# Side-chain requirements for a nanobody against a TIGR01244 family phosphatase

A surface that mixes charged side chains, apolar patches and exposed backbone is a demanding place to bind. A partner must cover the apolar parts while compensating each polar group that it strips of water. The site considered here, formed by helices, a strand and connecting loops of a TIGR01244 family phosphatase from Gammaproteobacteria, poses this problem to a nanobody.

Target sequence: MDIRKLDDTLSVSPQVTPADVEQIAKAGFRTLISNRPEGEGADQPATDELADAARKHGLDWVYMPVAPGNITDADIANFRQFLESAAGPALAFCRTGTRCTKLWAFSNAQRGDIDALLRTAGAAGYDLTDQRERMVGLANTR

Starting nanobody: EVQLVESGGGVVQPGGSLRLSCVASRIDVSLYAMAWYRQTPGNQRDWLATISSSGYLKYADSVKGRFTVSRDNAKNTVYLQMNSLRPEDTALYYCRDLSTLYWGQGTLVTVSS

Predicted starting complex, target first:
């Protein structure tokens, strides 16, 4: 289990397993978010199995799939709106954590320092420097 | 499919109180995080309050101390108690299932002298 903190509200991870969920709850997370579409990988745990494990351990389960290589403005808006409402710290996962981290960076582009967002992502192991132009564009829109 | 039906909206004077209800079907509200939002014309829906599946509560600063979210599992219902209402609280109020991201239909609250 490889949890990478981005800020006080969100951490990200590569794919988690049903066995990881108890430890995620004990670490103080209140919400488990999947950004990974069902059936994307052969070794991917079933979404229902993860959802059941999350509920068993008192975590809120959220399925918010985002296609690899195609994060839309609607995906970003939906993720940002959800994070505002989440009670307590959330853990988001996809295959590697990259999509989750992009969603976080894009969601914060309007109110954040873009260079600081890129540095935070890099410190967590996610090089998003090629996304700067998109983040600048998001910062100039609502 | 999940259905969320809000009720309890109406017209109230400033300083008054209302209790909104959100009755759910096809989900068990005890198992999901539930939230309340409101919307004025021409604006995005603003988040107000969340109750997690385990009972943790979170409120927007604009309503903290005046609004209370609660849940009655036996009735499969989420409530929003609104006290000390102000004209700026006039809006269409929605509940939302945060696990599946479904919205209710909305109930109108008007705060007016």
């Amino acid at each position: 289990m490889d949890i990478r903190k981005l800020d006080d509200t969100l951490s990200v991870s590569p794919q988690v397993t049903p066995a990881d969920v108890e430890q995620i709850a004990k670490a103080g997370f209140r919400t488990l978010i999947s950004n990974r579409p069902e059936g994307e990988g052969a070794d991917q745990p079933a979404t229902d199995e993860l959802a059941d494990a999350a509920r068993k351990h008192g975590l809120d389960w959220v399925y918010m799939p985002v296609a690899p290589g195609n994060i839309t403005d609607a995906d970003i808006a939906n993720f940002r709106q959800f994070l505002e409402s989440a009670a307590g710290p959330a853990l988001a996962f996809c295959r590697t954590g990259t999509r989750c981290t992009k969603l976080w960076a894009f969601s914060n582009a309007q109110r954040g320092d873009i260079d600081a967002l890129l540095r935070t992502a890099g410190a967590a192991g996610y090089d998003l420097t090629d996304q700067r132009e998109r983040m600048v564009g998001l910062a100039n829109t609502r | 499919e999940v259905q969320l039906v809000e009720s309890g909206g109406g017209v109230v004077q400033p300083g008054g109180s209302l209790r909104l209800s959100c009755v759910a079907s096809r989900i068990d509200v005890s198992l999901y995080a539930m939230a309340w939002y409101r919307q004025t014309p021409g604006n995005q829906r603003d988040w107000l309050a969340t109750i997690s599946s385990s009972g943790y509560l979170k409120y927007a600063d604009s309503v903290k101390g005046r609004f209370t979210v609660s849940r009655d599992n036996a009735k499969n219902t989420v409530y929003l108690q609104m006290n000390s209402l102000r004209p700026e609280d006039t809006a269409l109020y929605y509940c939302r299932d945060l696990s599946t991201l479904y919205w209710g239909q909305g109930t109108l609250v008007t705060v007016s002298s």

All structures and binding effects described here are computed and have yet to be confirmed by experiment. Each mutant is made from, and compared with, the incumbent, the best design up to that point. Numbering runs sequentially along each chain and follows no antibody scheme. Residues belong to the nanobody unless marked as the target's.

In the starting model, the first binding loop, CDR1, lies by target R55 and D60. CDR2 reaches target R30, D60 and the stretch from E84 to A87, while CDR3 meets target W61, M64 and F82. Framework residues Y37 and W47 rest against the target helix bearing Q81, E84 and S85.

## 1. L31Y

The CDR1 replacement L31Y is predicted to be harmless but to bring no gain. Leucine only grazes target R55, whereas tyrosine lies against it. Neighbouring Y32, however, loses its own packing with that arginine, so one contact may simply substitute for another. The starting design remains the incumbent.

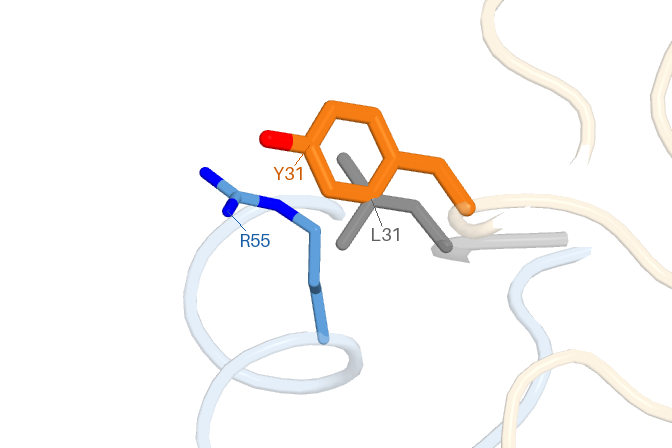
L31Y beside target R55, with the old side chain in gray, the new one in orange and the target in blue. Each close-up shows one of several predicted models, with close polar atoms joined by dashes; the text goes by what most predictions agree on, which may be fewer bonds.

## 2. L101V

In CDR3, L101V is predicted to be helpful, and this mutant becomes the incumbent. Leucine rests on target M64, while the shorter valine only brushes target N78. Nearby, S99 exchanges a hydrogen bond to the backbone of target W61 for packing against target V62. Since valine itself touches so little, the benefit may come from how a smaller side chain lets the loop settle.

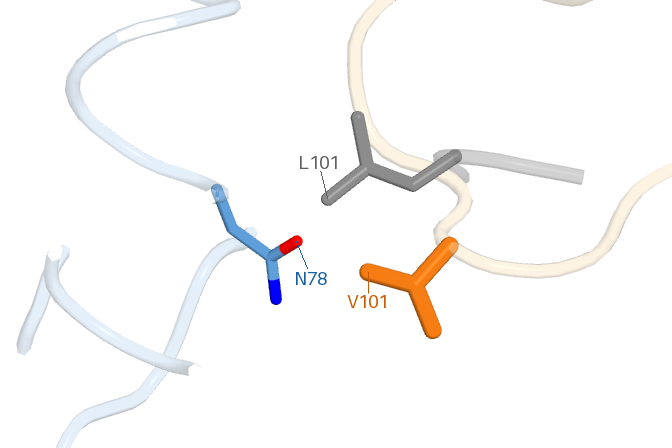
L101V near target N78, with the old binder laid onto the new pose.

## 3. S54T

S54T, in CDR2, is predicted to be helpful and is carried forward. Serine makes only glancing contact with target G58 in the incumbent, but threonine fits against it. Glycine leaves its backbone accessible, and threonine's extra methyl group plausibly fills the space beside it without sacrificing a hydroxyl.

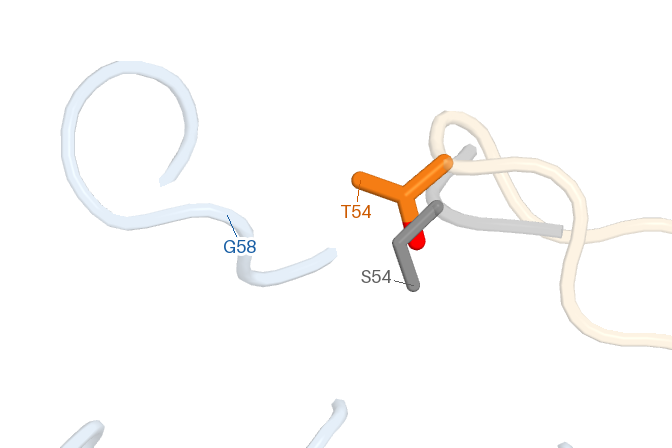
S54T beside target G58.

## 4. L31D/Y56L/L98W

The combination L31D/Y56L/L98W is predicted to be harmful and is set aside. D31 still lies against target R55 but lacks the backbone hydrogen bond that L31 makes to it. Position 56 has only marginal contacts before and after.

In CDR3, L98 sits on target F82 and A86. Tryptophan spreads across target V62, M64, N78, Q81 and F82, and its backbone bonds with that of target Y63. Framework residues Y37 and Q44 gain hydrogen bonds, while R96 loses its bond to target Q81. A broader interface is thus not necessarily a better one, although no single replacement can be blamed.

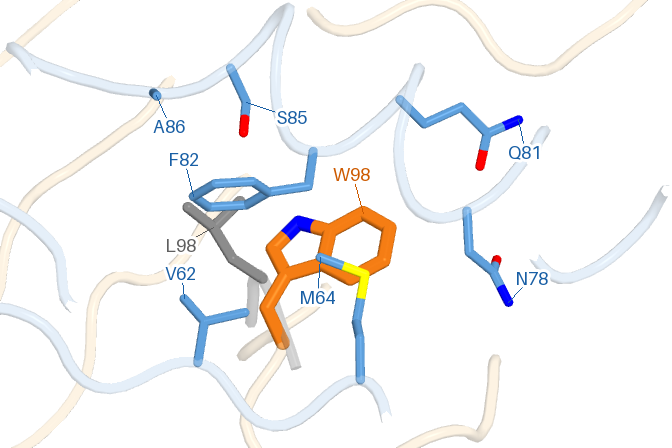
L98W among target V62, M64, N78, Q81, F82, S85 and A86.

## 5. T100Y

For T100Y, in CDR3, the predicted effect is harmful, so the incumbent stands. Neither threonine nor tyrosine holds a steady contact with the target, and S99 regains its hydrogen bond to the backbone of target W61. These contacts do not explain the decline.

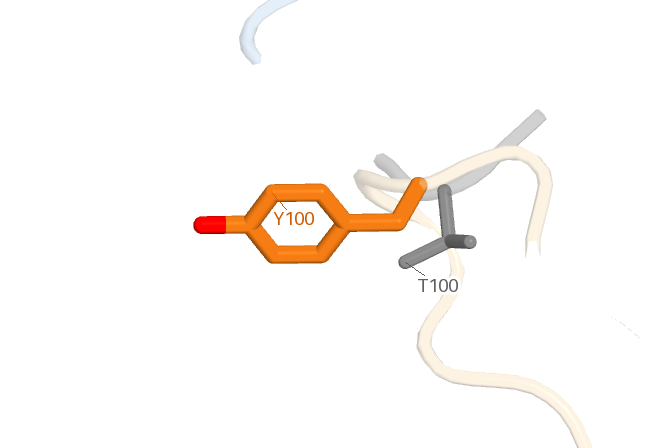
T100Y, with no target residue close enough to be drawn.

## 6. S52N

The CDR2 replacement S52N is predicted to be severely harmful and is dropped. Serine lightly touches target D60, but with asparagine the nanobody can no longer be placed reliably on the target. There may be room here only for a very small side chain, or serine may support the shape of the loop.

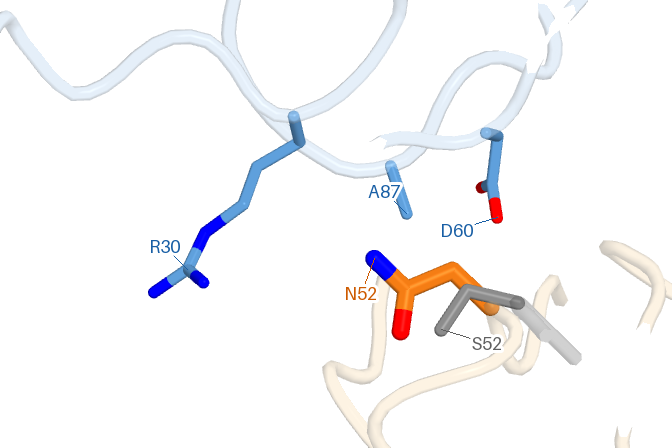
S52N near target R30, D60 and A87.

## 7. T50L/L98S/S99A

Together, T50L/L98S/S99A are predicted to be very harmful, and none is retained. The mutant has no dependable bound model, so only the old contacts offer clues. Leucine lacks the hydroxyl with which T50 can bond to the backbone of target S85. Serine offers little of the apolar surface that L98 lays on target F82 and A86, while S99 only skims target V62 and Y63. The first two losses seem the likelier causes, but they are not separated here.

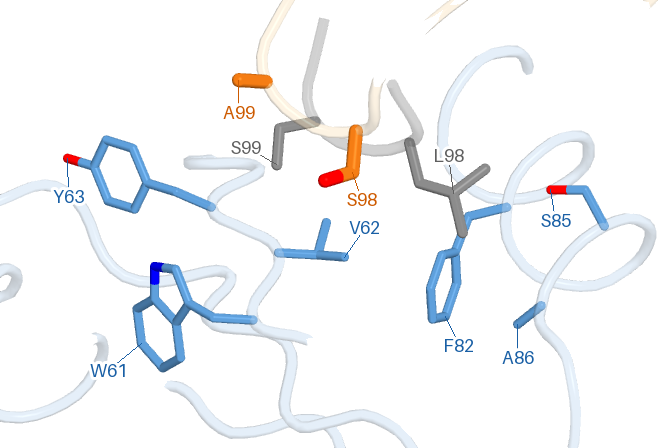
L98S and S99A, laid onto the earlier pose, near target W61, V62, Y63, F82, S85 and A86.

## 8. Y32N

In CDR1, Y32N is predicted to be harmful and is not adopted. Tyrosine sits at the fringe of target R55 and D60, whereas asparagine forms a hydrogen bond to the arginine. The backbones of R45 and L98 also gain bonds, to target Q81 and Y63 respectively. Against this, L31 loses its packing and backbone bond with target R55, and T50 loses its bond to target S85. The losses appear to outweigh the gains.

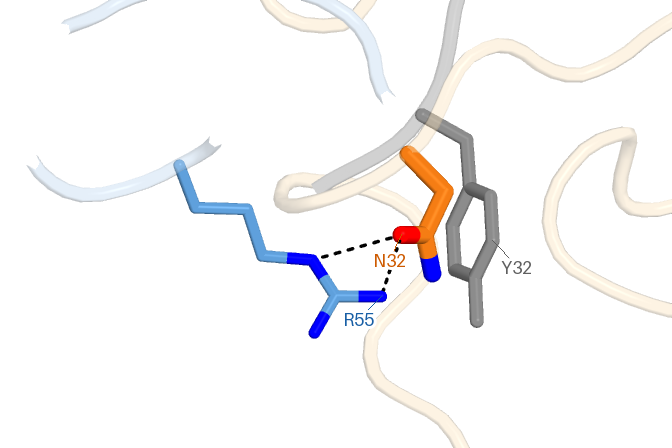
Y32N beside target R55.

## 9. T50D

T50D, at the start of CDR2, is predicted to be severely harmful, and threonine stays. Its hydrogen bond to the backbone of target S85 has no assignable counterpart, because the mutant's binding mode is uncertain. A charged aspartate cannot donate a hydrogen bond as a hydroxyl does, and burying it near backbone carbonyls would probably be costly. Leucine, tried here within a harmful combination, also lacks a side-chain donor.

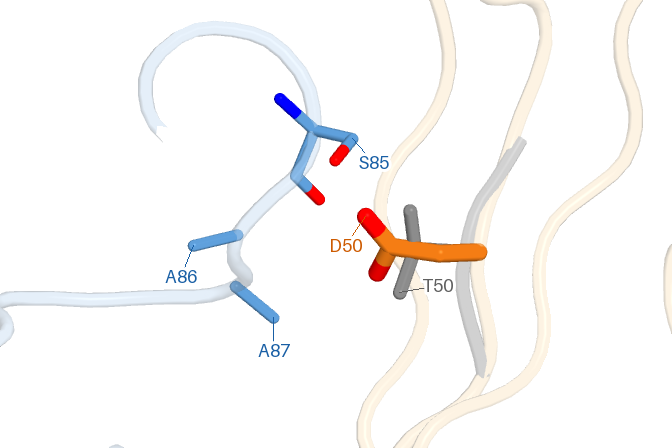
T50D, laid onto the earlier pose, near target S85, A86 and A87.

## 10. L98I

Exchanging leucine for its isomer, L98I, is predicted to be harmful, leaving the incumbent unchanged. Both side chains rest on target F82 and A86, so the contacts alone give no explanation. Isoleucine branches closer to the backbone, which may suit this patch or the CDR3 conformation less well.

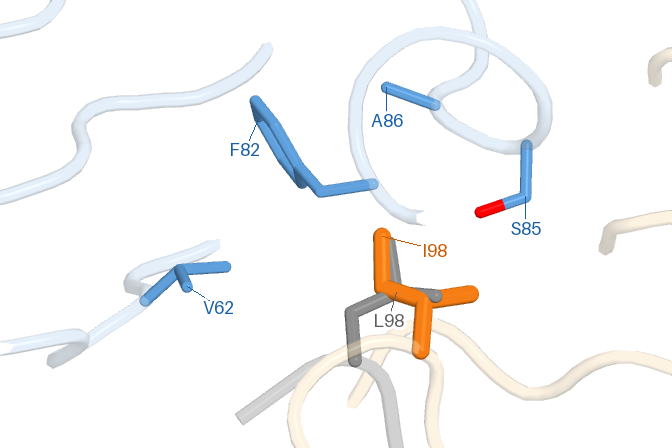
L98I among target V62, F82, S85 and A86.

## 11. S53H/T100Y/V101G

The combination S53H/T100Y/V101G is predicted to be helpful and becomes the incumbent. In CDR2, S53 bonds to target D60 through both backbone and side chain. Histidine keeps the backbone bond, lies against target R55 and D60, and bonds to the backbone of target L59. In CDR3, Y100 settles on the aromatic target residues W61 and Y63, where threonine has no lasting contact, while G101 gives up valine's contact with target N78.

Framework residues Y37, Q44 and R45 gain hydrogen bonds to target S85, R80 and Q81 respectively, although R96 loses its bond to target Q81, and L31 and K58 lose some packing. Since T100Y alone is predicted to be harmful, a flexible glycine next door may be what lets the ring reach the target. Histidine could equally carry the benefit.

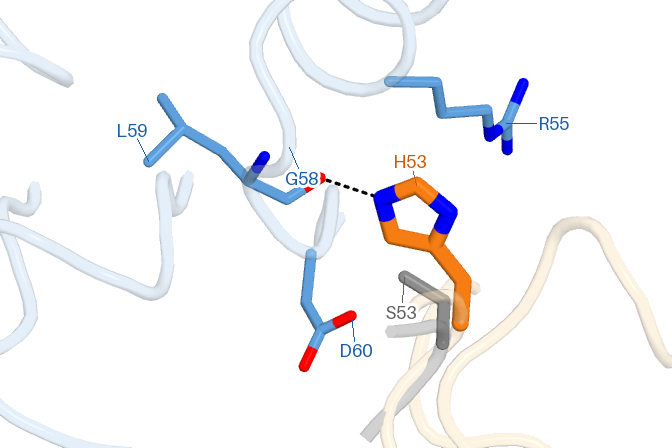
S53H beside target R55, G58, L59 and D60.

## 12. A33V/S52V/Y56H

The mutant A33V/S52V/Y56H is predicted to be very harmful and is discarded. It yields no trustworthy bound arrangement. In the incumbent, A33 sits against target D60, S52 grazes target R30 and D60, and Y56 covers target R30 and A87. The valines may crowd the target aspartate, in keeping with the result for S52N, but the smaller, more polar ring at position 56 could also contribute.

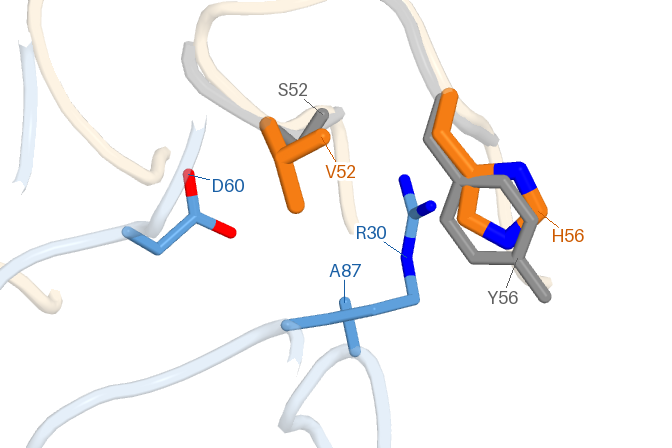
Y56H and S52V, laid onto the earlier pose, near target R30, D60 and A87.

## 13. L98F

For L98F, the predicted effect is strongly harmful, so leucine is kept. It now contacts target F82 and S85, and phenylalanine extends this to target V62 and A86. L31 gains packing on target R55 but loses its backbone bond there, and S99 loses its bond to the backbone of target W61. The ring may displace its neighbours. Alongside the isoleucine result and the combinations containing tryptophan or serine, this suggests that leucine's particular shape matters.

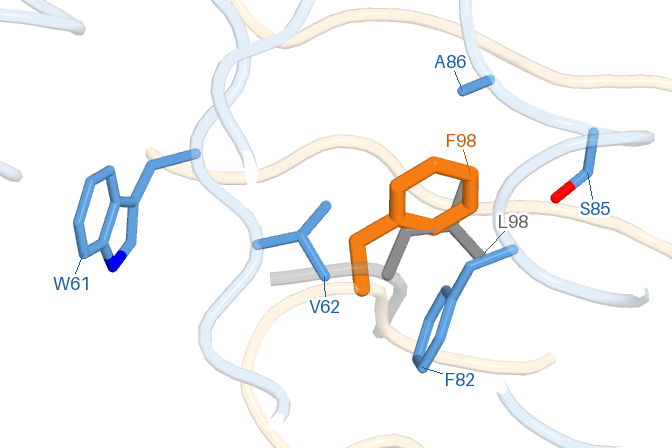
L98F among target W61, V62, F82, S85 and A86.

## 14. H53S/S99N/Y100P

H53S/S99N/Y100P is predicted to be harmful and is not carried forward. S53 recovers its side-chain bond to target D60 but forfeits histidine's packing and its bond to target L59. S99 bonds to the backbone of target W61 and Y63, whereas N99 bonds only to the latter and leans on target V62. Proline meets target M64 and N78 in place of the aromatic pair covered by Y100.

Y56 gains a hydrogen bond to target R30, but L31, Y37 and Q44 lose theirs. With several positions changing, the reversion does not isolate the value of histidine.

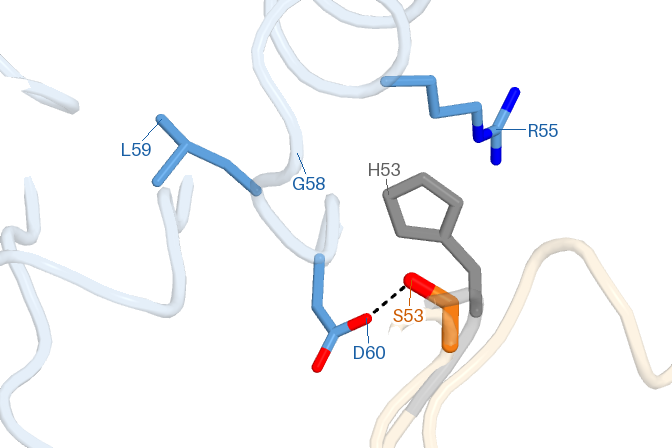
H53S beside target R55, G58, L59 and D60.

## 15. L31E

L31E is predicted to be harmless, with no clear gain, and the incumbent stands. Glutamate might be expected to pair with target R55, yet it only brushes the arginine, and the backbone bond made by L31 disappears. As with L31Y, the position seems tolerant, perhaps because it remains partly exposed to water.

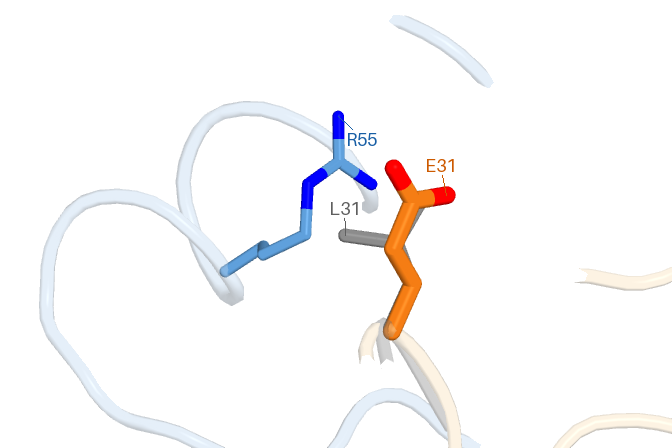
L31E beside target R55.

## 16. Y32N

Made on the present incumbent, Y32N is predicted to be helpful and is adopted. Asparagine again turns tyrosine's faint contact with target R55 into a hydrogen bond, for which its amide oxygen is well suited. This time L31 gains packing against the arginine, and T50 keeps its bond to target S85. The background differs from that of mutant 8 only by S53H/T100Y/V101G, which may allow the new bond to form without disturbing the others.

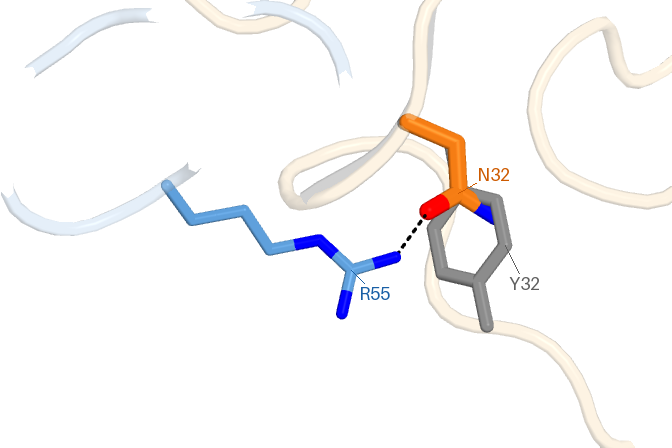
Y32N beside target R55.

## The resulting design and what the target favors

Mutant 16 is the best design overall and is predicted to be far better than the start, from which it differs by Y32N/S53H/S54T/T100Y/L101G.

Final nanobody: EVQLVESGGGVVQPGGSLRLSCVASRIDVSLNAMAWYRQTPGNQRDWLATISHTGYLKYADSVKGRFTVSRDNAKNTVYLQMNSLRPEDTALYYCRDLSYGYWGQGTLVTVSS

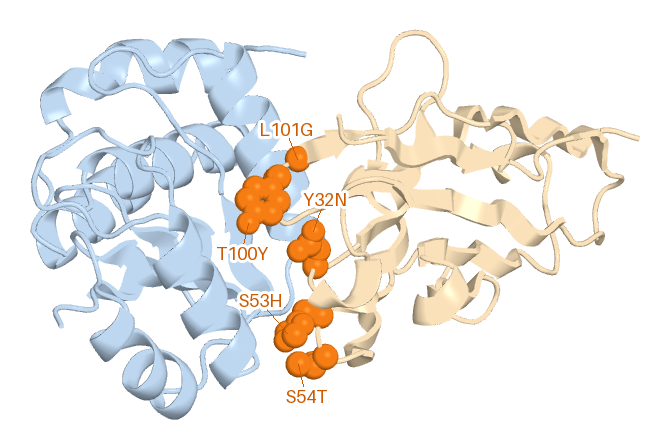
The whole final complex, with the target in pale blue, the binder in pale orange and the side chains that differ from the start as orange spheres.

In the confidently modelled final interface, Y37, R45, W47, R96 and W103 line the target helix from N78 to S85, K58 bonds to the backbone at its end, and Y56 covers target R30 and A87. None of these is varied alone. In this region the predictions favor a small hydrogen-bond donor, threonine, at position 50 and leucine at position 98, against target F82.

Along the target strand, they favor S99 for backbone hydrogen bonding and Y100 against target W61 and Y63, the latter only as tested with G101 and H53. Around target R55 to D60, they favor an amide at position 32, histidine at 53 within that same combination, and threonine at 54, with small residues retained at 52 and probably 33. Position 31 tolerates varied chemistry.

The predictions argue against charge at position 50, added bulk at 52, and aromatic or β-branched side chains at 98. More generally, they favor judging a new contact by what it costs elsewhere, since the same replacement can harm one background and help another.